# Fitting a nanobody to SsrA-binding protein

Burying a hydrophobic side chain is usually favorable, whereas burying a charge without a partner is costly. This site on SsrA-binding protein, from the Microgenomates group, posed both problems at once, because its aromatic and charged residues lie side by side. The binder was a 112-residue nanobody. All structures and effects on binding described here were computed, and none was measured.

Target sequence: MKIINRRARHDYQLFENFEAGIALTGSEVKSVRTGRGDLAPSFVRIKDGEAWLVGANIPRYEAGSKDYDPIRTRKLLLHKNELVSLGTKMAQQNLTLVPISLYTKGRLVKARVALGKGKKQYEKRDAKRKKDIERDVEQALKGR

Starting nanobody: EVQLVESGGGLVQAGGSLRLSCVASGIFLAYPTIAWYRQPPGNERDWVATIHDDRTYIADSVKGRFTVSRDNAKNTLYLQMNSLEPEDTATYYCWDRFGDIWGQGTLVTVSS

Structure prediction before any mutation:
Amino acid sequence: MKIINRRARHDYQLFENFEAGIALTGSEVKSVRTGRGDLAPSFVRIKDGEAWLVGANIPRYEAGSKDYDPIRTRKLLLHKNELVSLGTKMAQQNLTLVPISLYTKGRLVKARVALGKGKKQYEKRDAKRKKDIERDVEQALKGR
Amino acid sequence: EVQLVESGGGLVQAGGSLRLSCVASGIFLAYPTIAWYRQPPGNERDWVATIHDDRTYIADSVKGRFTVSRDNAKNTLYLQMNSLEPEDTATYYCWDRFGDIWGQGTLVTVSS
């Protein structure tokens, strides 16, 4: 099952892409397997040497007794050396990370993420994100 | 540096209303995901509401009674709480999930 970010190619010029793991709860995994989710409002940020999927809507599969935030921030699983390399490219080439899809691969859920460059309206948001990314990359290089 | 400051808490009778404010500095509220949480006395923090871009998300336990909004010009997030019940008594926090930054909280007490 595959959840596609329908806005990605519209909002960004896309370049190379990568597969990443994603830290999900069991309920979230079941939701993705049944095609429930929305990546359109989401983006990827690097902070403290980690990659984070922000604003992706993954409803829980079953109701629980405790309230659940369907757009909680989720960790993307990449090797540290890959994160440093990506952060450098992003800063030097004025690029951002764009979530492309979530999909099942065996029992796991994977995310496809691409390097991208924002168009008009997203260029203003990308400028803010670039500044945040540069700060986060700098901290990650220090903290390794 | 991100700072979040909550205000608007107080004592209110059951059935009453309050509006909480969360003023942000060092971050634009339209950019990251900011959430309202509450911590009832002696309990853990529970999610209440989130606004991200043009979308709002409200916990089922307060849906229909609470709404969330923001004023980008004032860089402020609001939580409008209507039809308050004693079980809504809690310290209410706003939280920047990405930065793991909490405000200091504002206490809401709902009396019967």

Residues are numbered sequentially along each chain, without an antibody numbering scheme. Substitutions always refer to the binder.

The target's strands presented F43, R45, K47, W52 and V54, against which binder F98 in CDR3 initially packed. The binder's CDR2 and nearby framework met the target's loops, including D38, P41, G55 and the stretch from D67 to I71.

## Round 1: G26I+R97K+F98S+G99H

In the binder's CDR3, R97 grazed target R72 and T73, F98 covered the strands, and G99 brushed target K47. G26 in CDR1 had no steady contact.

The variant ranked better and became the running best. In a shifted pose, binder K97 formed a salt bridge with target D69 and hydrogen-bonded to the backbone of target R45. Binder S98 packed on target F43, while I26 and H99 found no steady partner. The unchanged binder D100 paired with target K47. Better charge pairing may have offset the lost ring, although no substitution could be credited individually.

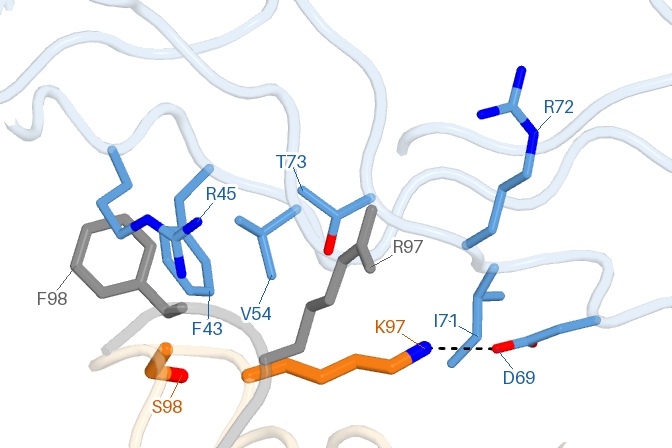
R97K and F98S near target F43, R45 and D69, with the old binder laid onto the new pose; old side chains are gray, new ones orange and target residues blue. In every panel, a dashed line is a polar contact in that particular model; the description keeps to bonds found in a majority of the models.

## Round 2: D53E

Binder D53 in CDR2 packed against target P41. Glutamate kept its charge and added a methylene group.

Computed binding fell sharply, and the variant could not be placed reliably. The longer side chain may have fitted poorly beside the proline, but the contacts hardly explain so large an effect.

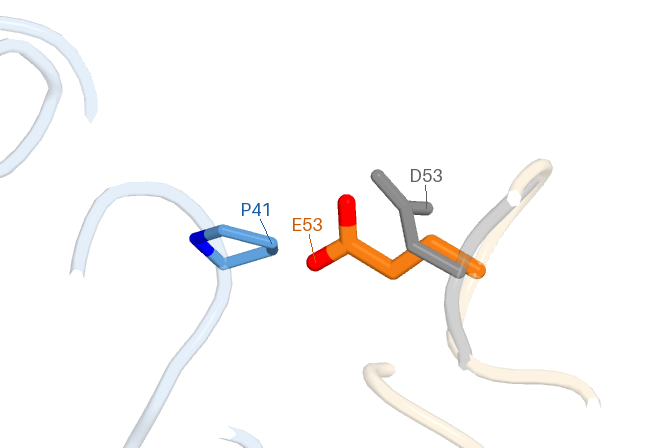
D53E beside target P41, with the variant laid onto the earlier pose.

## Round 3: P32A+Y57F+A59R+D100L

Binder Y57 in CDR2 rested on target P70 and I71, and A59 on target D67. Binder D100 lay against target R45 and K47, while P32 in CDR1 lacked a steady contact.

The design ranked far worse and had no dependable pose. Arginine might seem a natural partner for target D67, but it needs much more room than alanine. Losing the salt bridge to target K47 was another possible cost.

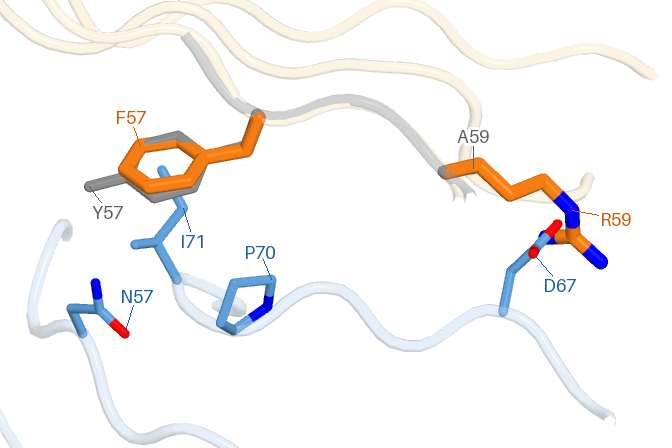
Y57F and A59R near target N57, D67, P70 and I71, laid onto the earlier pose.

## Round 4: H52N+R55L+A59G+D100G

Binder H52 in CDR2 hydrogen-bonded to the backbone of target P41 and G55 and packed on target I71. Binder R55 paired with target D38, though it also lay near the like-charged target R6. Binder A59 and D100 met target D67 and K47, respectively.

The modelled interface deteriorated severely, leaving the binder's position uncertain. Every replacement was smaller and both salt-bridging residues were removed, so several losses may have accumulated.

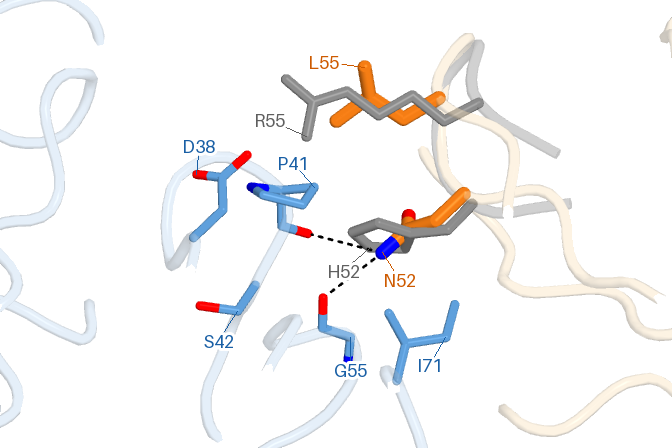
H52N and R55L near target D38, P41, G55 and I71.

## Round 5: I27Y+L29E+Y57Q+H99W

Binder I27 in CDR1 touched target I133, and binder Y57 covered target P70 and I71. Binder L29 and H99 had no persistent contacts.

This combination was predicted to bind far worse, and no clear docking emerged. Glutamine lacks the flat ring that suits proline and isoleucine, a plausible cause that could not be separated from the other changes.

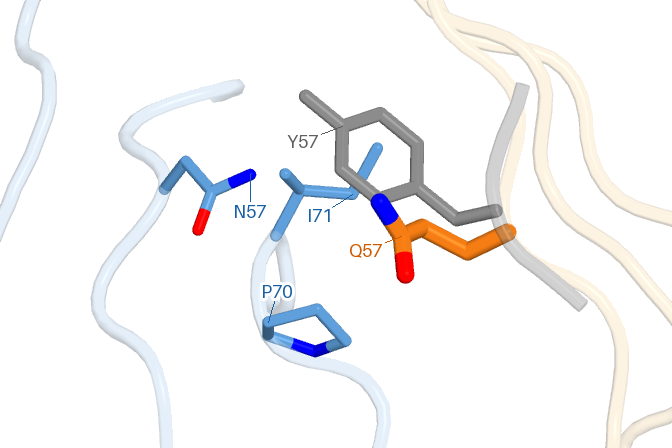
Y57Q beside target N57, P70 and I71.

## Round 6: T33W

Binder T33 in CDR1 only skimmed target F43, V54 and I71, all of them hydrophobic.

With tryptophan there, computed binding dropped steeply and the pose became unreliable. The space was probably too small for an indole ring. A light contact need not mean an empty pocket.

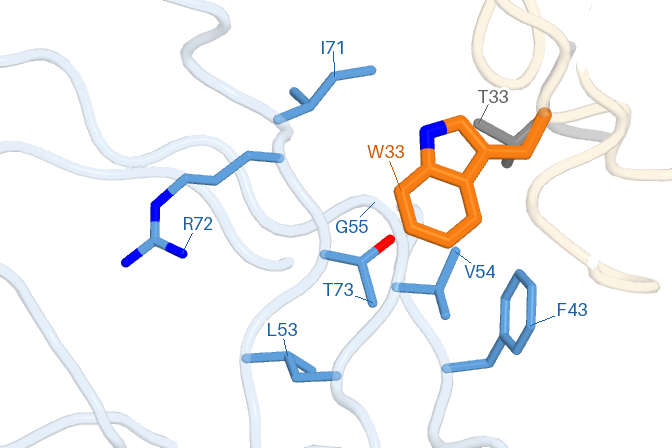
T33W among target F43, V54 and I71, laid onto the earlier pose.

## Round 7: Y57F+A59V+S98N+D100Y

Binder Y57 and A59 lay along the target's D67–I71 loop. In the binder's CDR3, S98 touched target F43 and D100 paired with target K47.

The variant ranked far below the running best, without a trustworthy pose. As in round 3, it removed the tyrosine hydroxyl at binder position 57, enlarged residue 59 and neutralized residue 100. Any of these, or S98N, could have contributed.

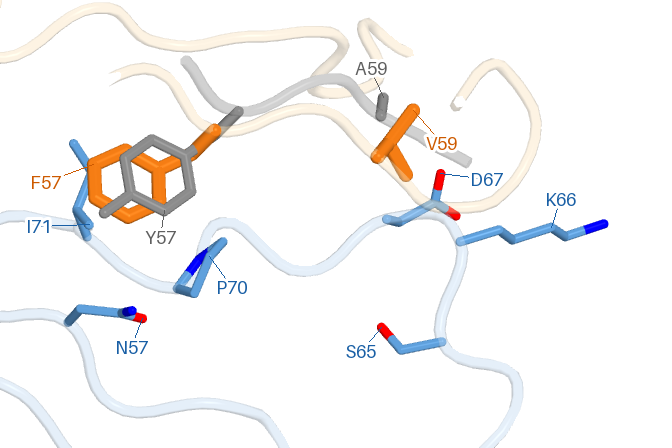
Y57F and A59V near target N57, D67, P70 and I71.

## Round 8: R55Y

Binder R55 lay near both the attractive charge of target D38 and the repulsive charge of target R6.

Tyrosine was predicted to bind far worse and yielded no settled complex. In this pose, the salt bridge was presumably worth more than relief from the repulsion, although the rigid ring may also have fitted badly.

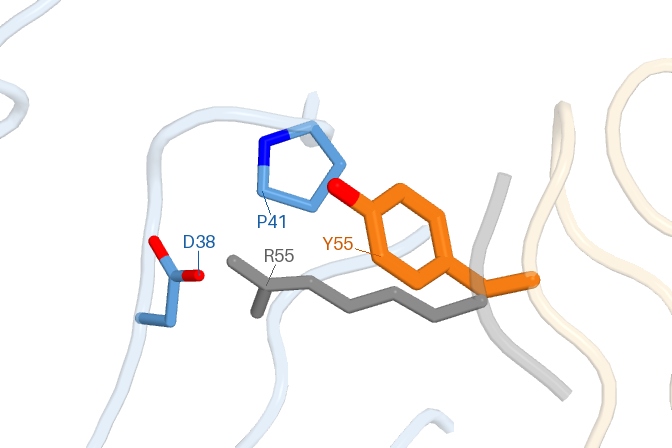
R55Y near target D38 and P41.

## Round 9: H52L

Binder H52 combined packing on target P41, G55 and I71 with hydrogen bonds to the target backbone.

Computed binding went down heavily, and the binder's placement was unresolved. Leucine offers comparable bulk but no side-chain hydrogen bonds, suggesting that the target backbone needed a polar partner here.

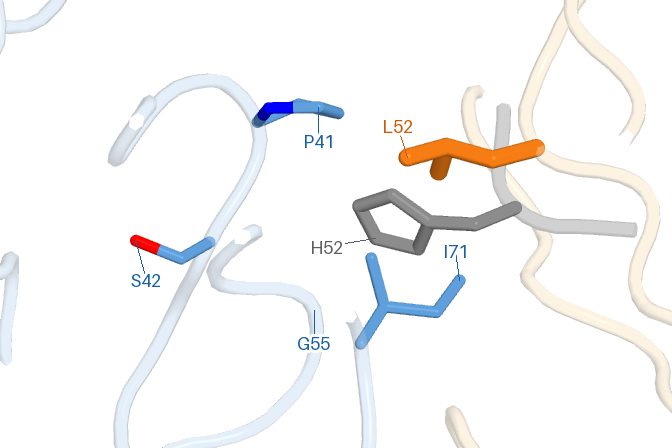
H52L near target P41, G55 and I71.

## Round 10: L29Y+H52Y

Binder L29 had no steady contact, while H52 still bridged the backbone of target P41 and G55.

The pair ranked far worse, again without a credible pose. Tyrosine can donate a hydrogen bond, but its hydroxyl lies farther out than histidine's nitrogens and may have overshot the site. An effect of L29Y could not be excluded.

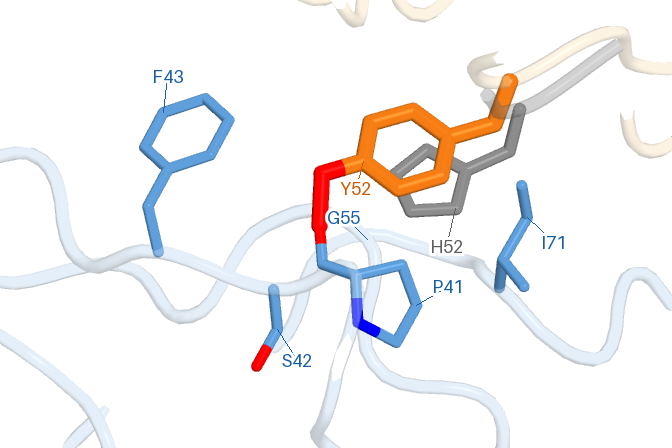
H52Y near target P41, F43, G55 and I71.

## Round 11: Y31L+D100F

Binder Y31 in CDR1 made no lasting contact. Binder D100 packed on target R45 and K47 and formed a salt bridge with the latter.

Computed binding went up, and this became the running best. The pose shifted, and binder F100 lay against target R45, K47, W52 and T73, largely reclaiming the patch once covered by binder F98. Binder K97 lost its hydrogen bond to target R45, and L31 made no steady contact.

Arginine and lysine have long aliphatic stems that, together with a tryptophan, can cradle a ring. This packing probably outweighed the lost salt bridge, although D100F was not tested alone. The poorly ranked tyrosine at this position in round 7 had come with other interface changes.

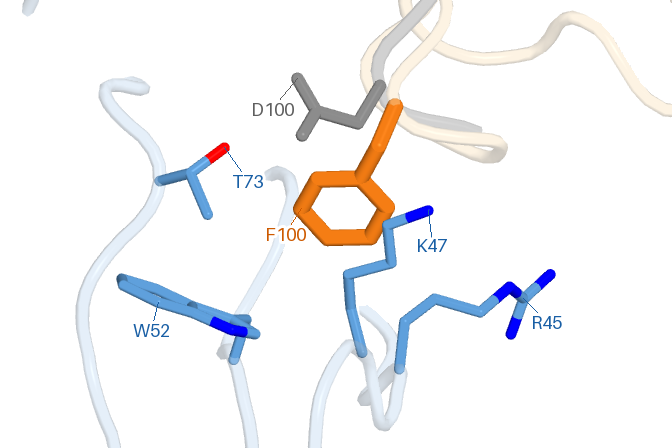
D100F against target R45, K47, W52 and T73.

## Round 12: S98G+F100I

Binder S98 touched target F43, and F100 occupied the patch around target W52.

The modelled interface became far poorer, with no well-defined pose. Branched isoleucine may have covered the patch less well than a flat ring, and glycine may have loosened CDR3.

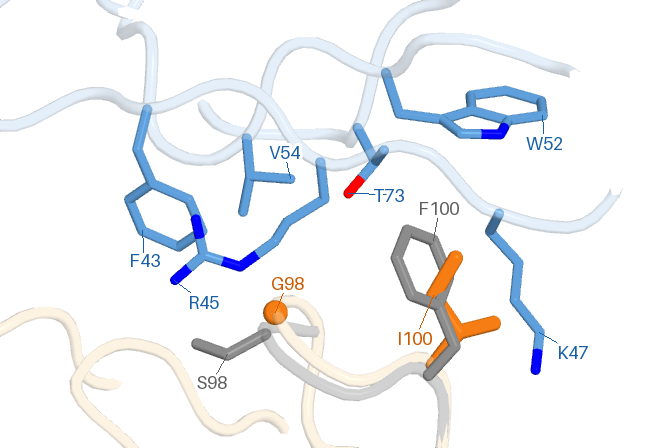
S98G and F100I near target F43, R45, K47 and W52, laid onto the earlier pose.

## Round 13: T33L+H52V+A59H+S98Y

Binder H52 now hydrogen-bonded to the backbone of target P41 and packed on target P41 and I71. Binder T33 grazed target F43, V54 and I71, while binder A59 and S98 met target D67 and F43, respectively.

Predicted binding was far weaker, and the docking was uncertain. Valine removed the polar group at binder position 52, while the other substitutions enlarged small residues. Both lost hydrogen bonding and crowding were plausible causes.

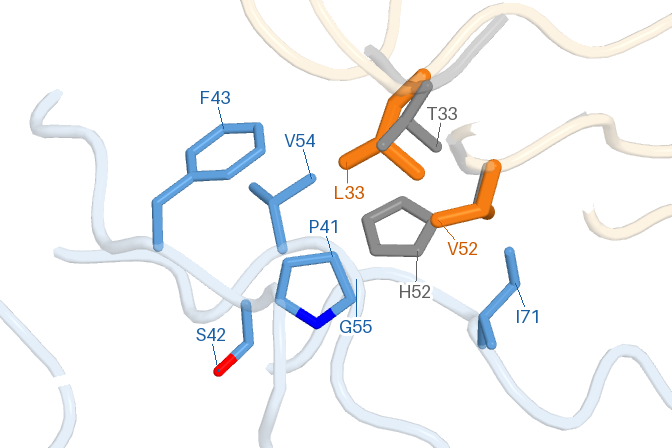
H52V and T33L near target P41, F43, V54 and I71, laid onto the earlier pose.

## Round 14: H52Q

Binder H52 again began against target P41 and I71, hydrogen-bonded to the proline's backbone.

The modelled interface improved, making this variant the running best. Binder Q52 retained the packing and hydrogen-bonded to the backbone of target G55 instead. Elsewhere, binder T50 gained a hydrogen bond to target D69, and binder S98 a backbone hydrogen bond to target R45. Binder K97 exchanged a hydrogen bond to target I71 for packing, and binder P32 left target F43.

Glutamine probably supplied a donor with suitable reach and flexibility. That reading fits the poor showing of nonpolar leucine and valine, shorter asparagine and longer tyrosine, though only leucine was tested alone.

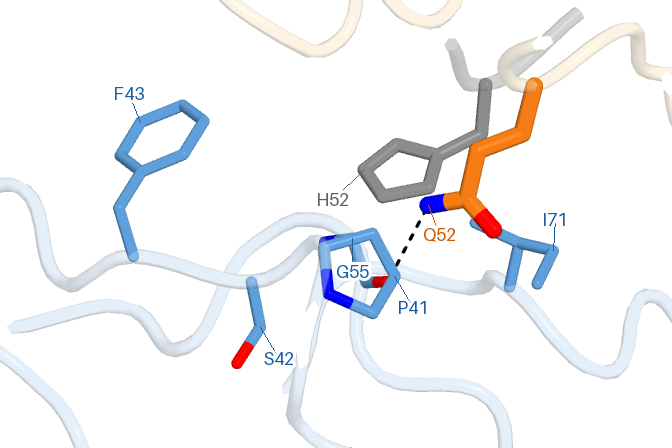
H52Q near target P41, G55 and I71.

## Round 15: Q52L+D53Q+A59P+F100L

Binder Q52 bonded to target G55, D53 brushed target P41, and A59 touched target D67. Binder F100 spanned target R45, K47, W52, V54 and T73.

The variant ranked far worse. In its shifted pose, binder L52 and Q53 had no steady contacts, P59 stayed on target D67, and L100 reached only target K47 and W52. Binder W47 and Y57 lost their hydrogen bonds to target D69 and N57. New bonds from binder K97 and H99 apparently could not compensate for weakening both the loop and strand contacts.

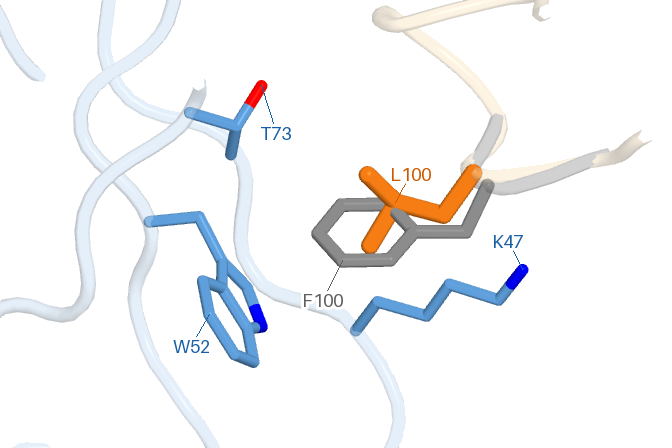
F100L near target K47, W52 and T73, with the old binder laid onto the new pose.

## Round 16: R55Y+S98W

Binder R55 by now only grazed target D38 and N57. Binder S98 packed on target F43 and made a backbone hydrogen bond to target R45.

Computed binding declined sharply, and the pose moved. Binder Y55 had no steady contact, whereas W98 kept the serine's interactions and added packing on target R45. Binder K97 gained a hydrogen bond to the backbone of target I71. These contacts do not explain the decline, although R55Y had also ranked far worse alone.

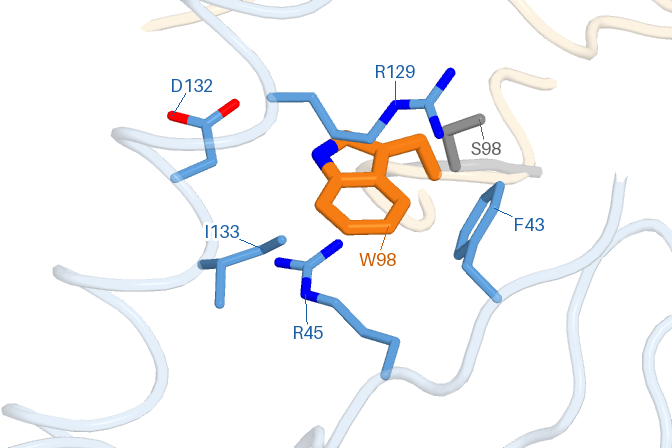
S98W near target F43 and R45, with the old binder laid onto the new pose.

## The resulting design

The best design overall came from round 14 and carried G26I+Y31L+H52Q+R97K+F98S+G99H+D100F. It ranked far better than the starting nanobody, and its interface was predicted with confidence.

Final nanobody: EVQLVESGGGLVQAGGSLRLSCVASIIFLALPTIAWYRQPPGNERDWVATIQDDRTYIADSVKGRFTVSRDNAKNTLYLQMNSLEPEDTATYYCWDKSHFIWGQGTLVTVSS

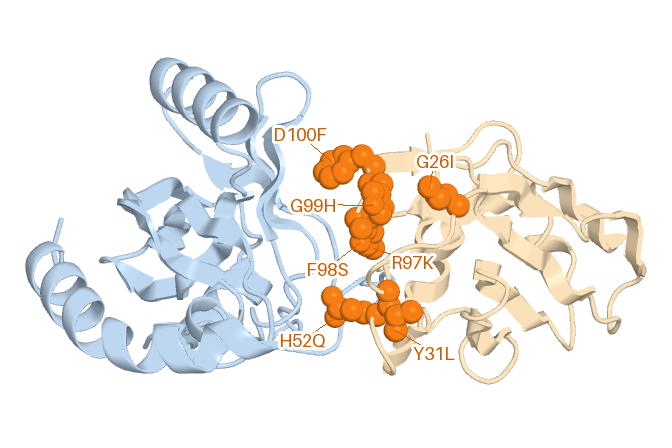
The final complex, with the target pale blue, the binder pale orange and side chains that differ from the start as orange spheres.

## What this target wants from a binder

On the strands, the predictions favored a phenylalanine, at binder position 100, lying across target R45, K47, W52, V54 and T73. Beside it, a small serine at binder position 98 met target F43 and R45.

In the loops, they favored glutamine at binder position 52, reaching the backbone of target G55. Target D69 took a salt bridge from binder K97 and hydrogen bonds from binder W47 and T50. Binder Y57 covered target P70 and I71 and hydrogen-bonded to target N57. Binder A59, D60 and S61 held target D67, with binder D60 also pairing with target R60.

Single substitutions argued against leucine at binder position 52, tryptophan at 33, glutamate at 53 and tyrosine at 55. Evidence from combinations, which is less certain, disfavored aliphatic residues at binder position 100 and replacement of binder Y57 or A59. Overall, the predictions favored a ring on the strands and polar groups of the proper reach in the loops, with little tolerance for extra bulk between them.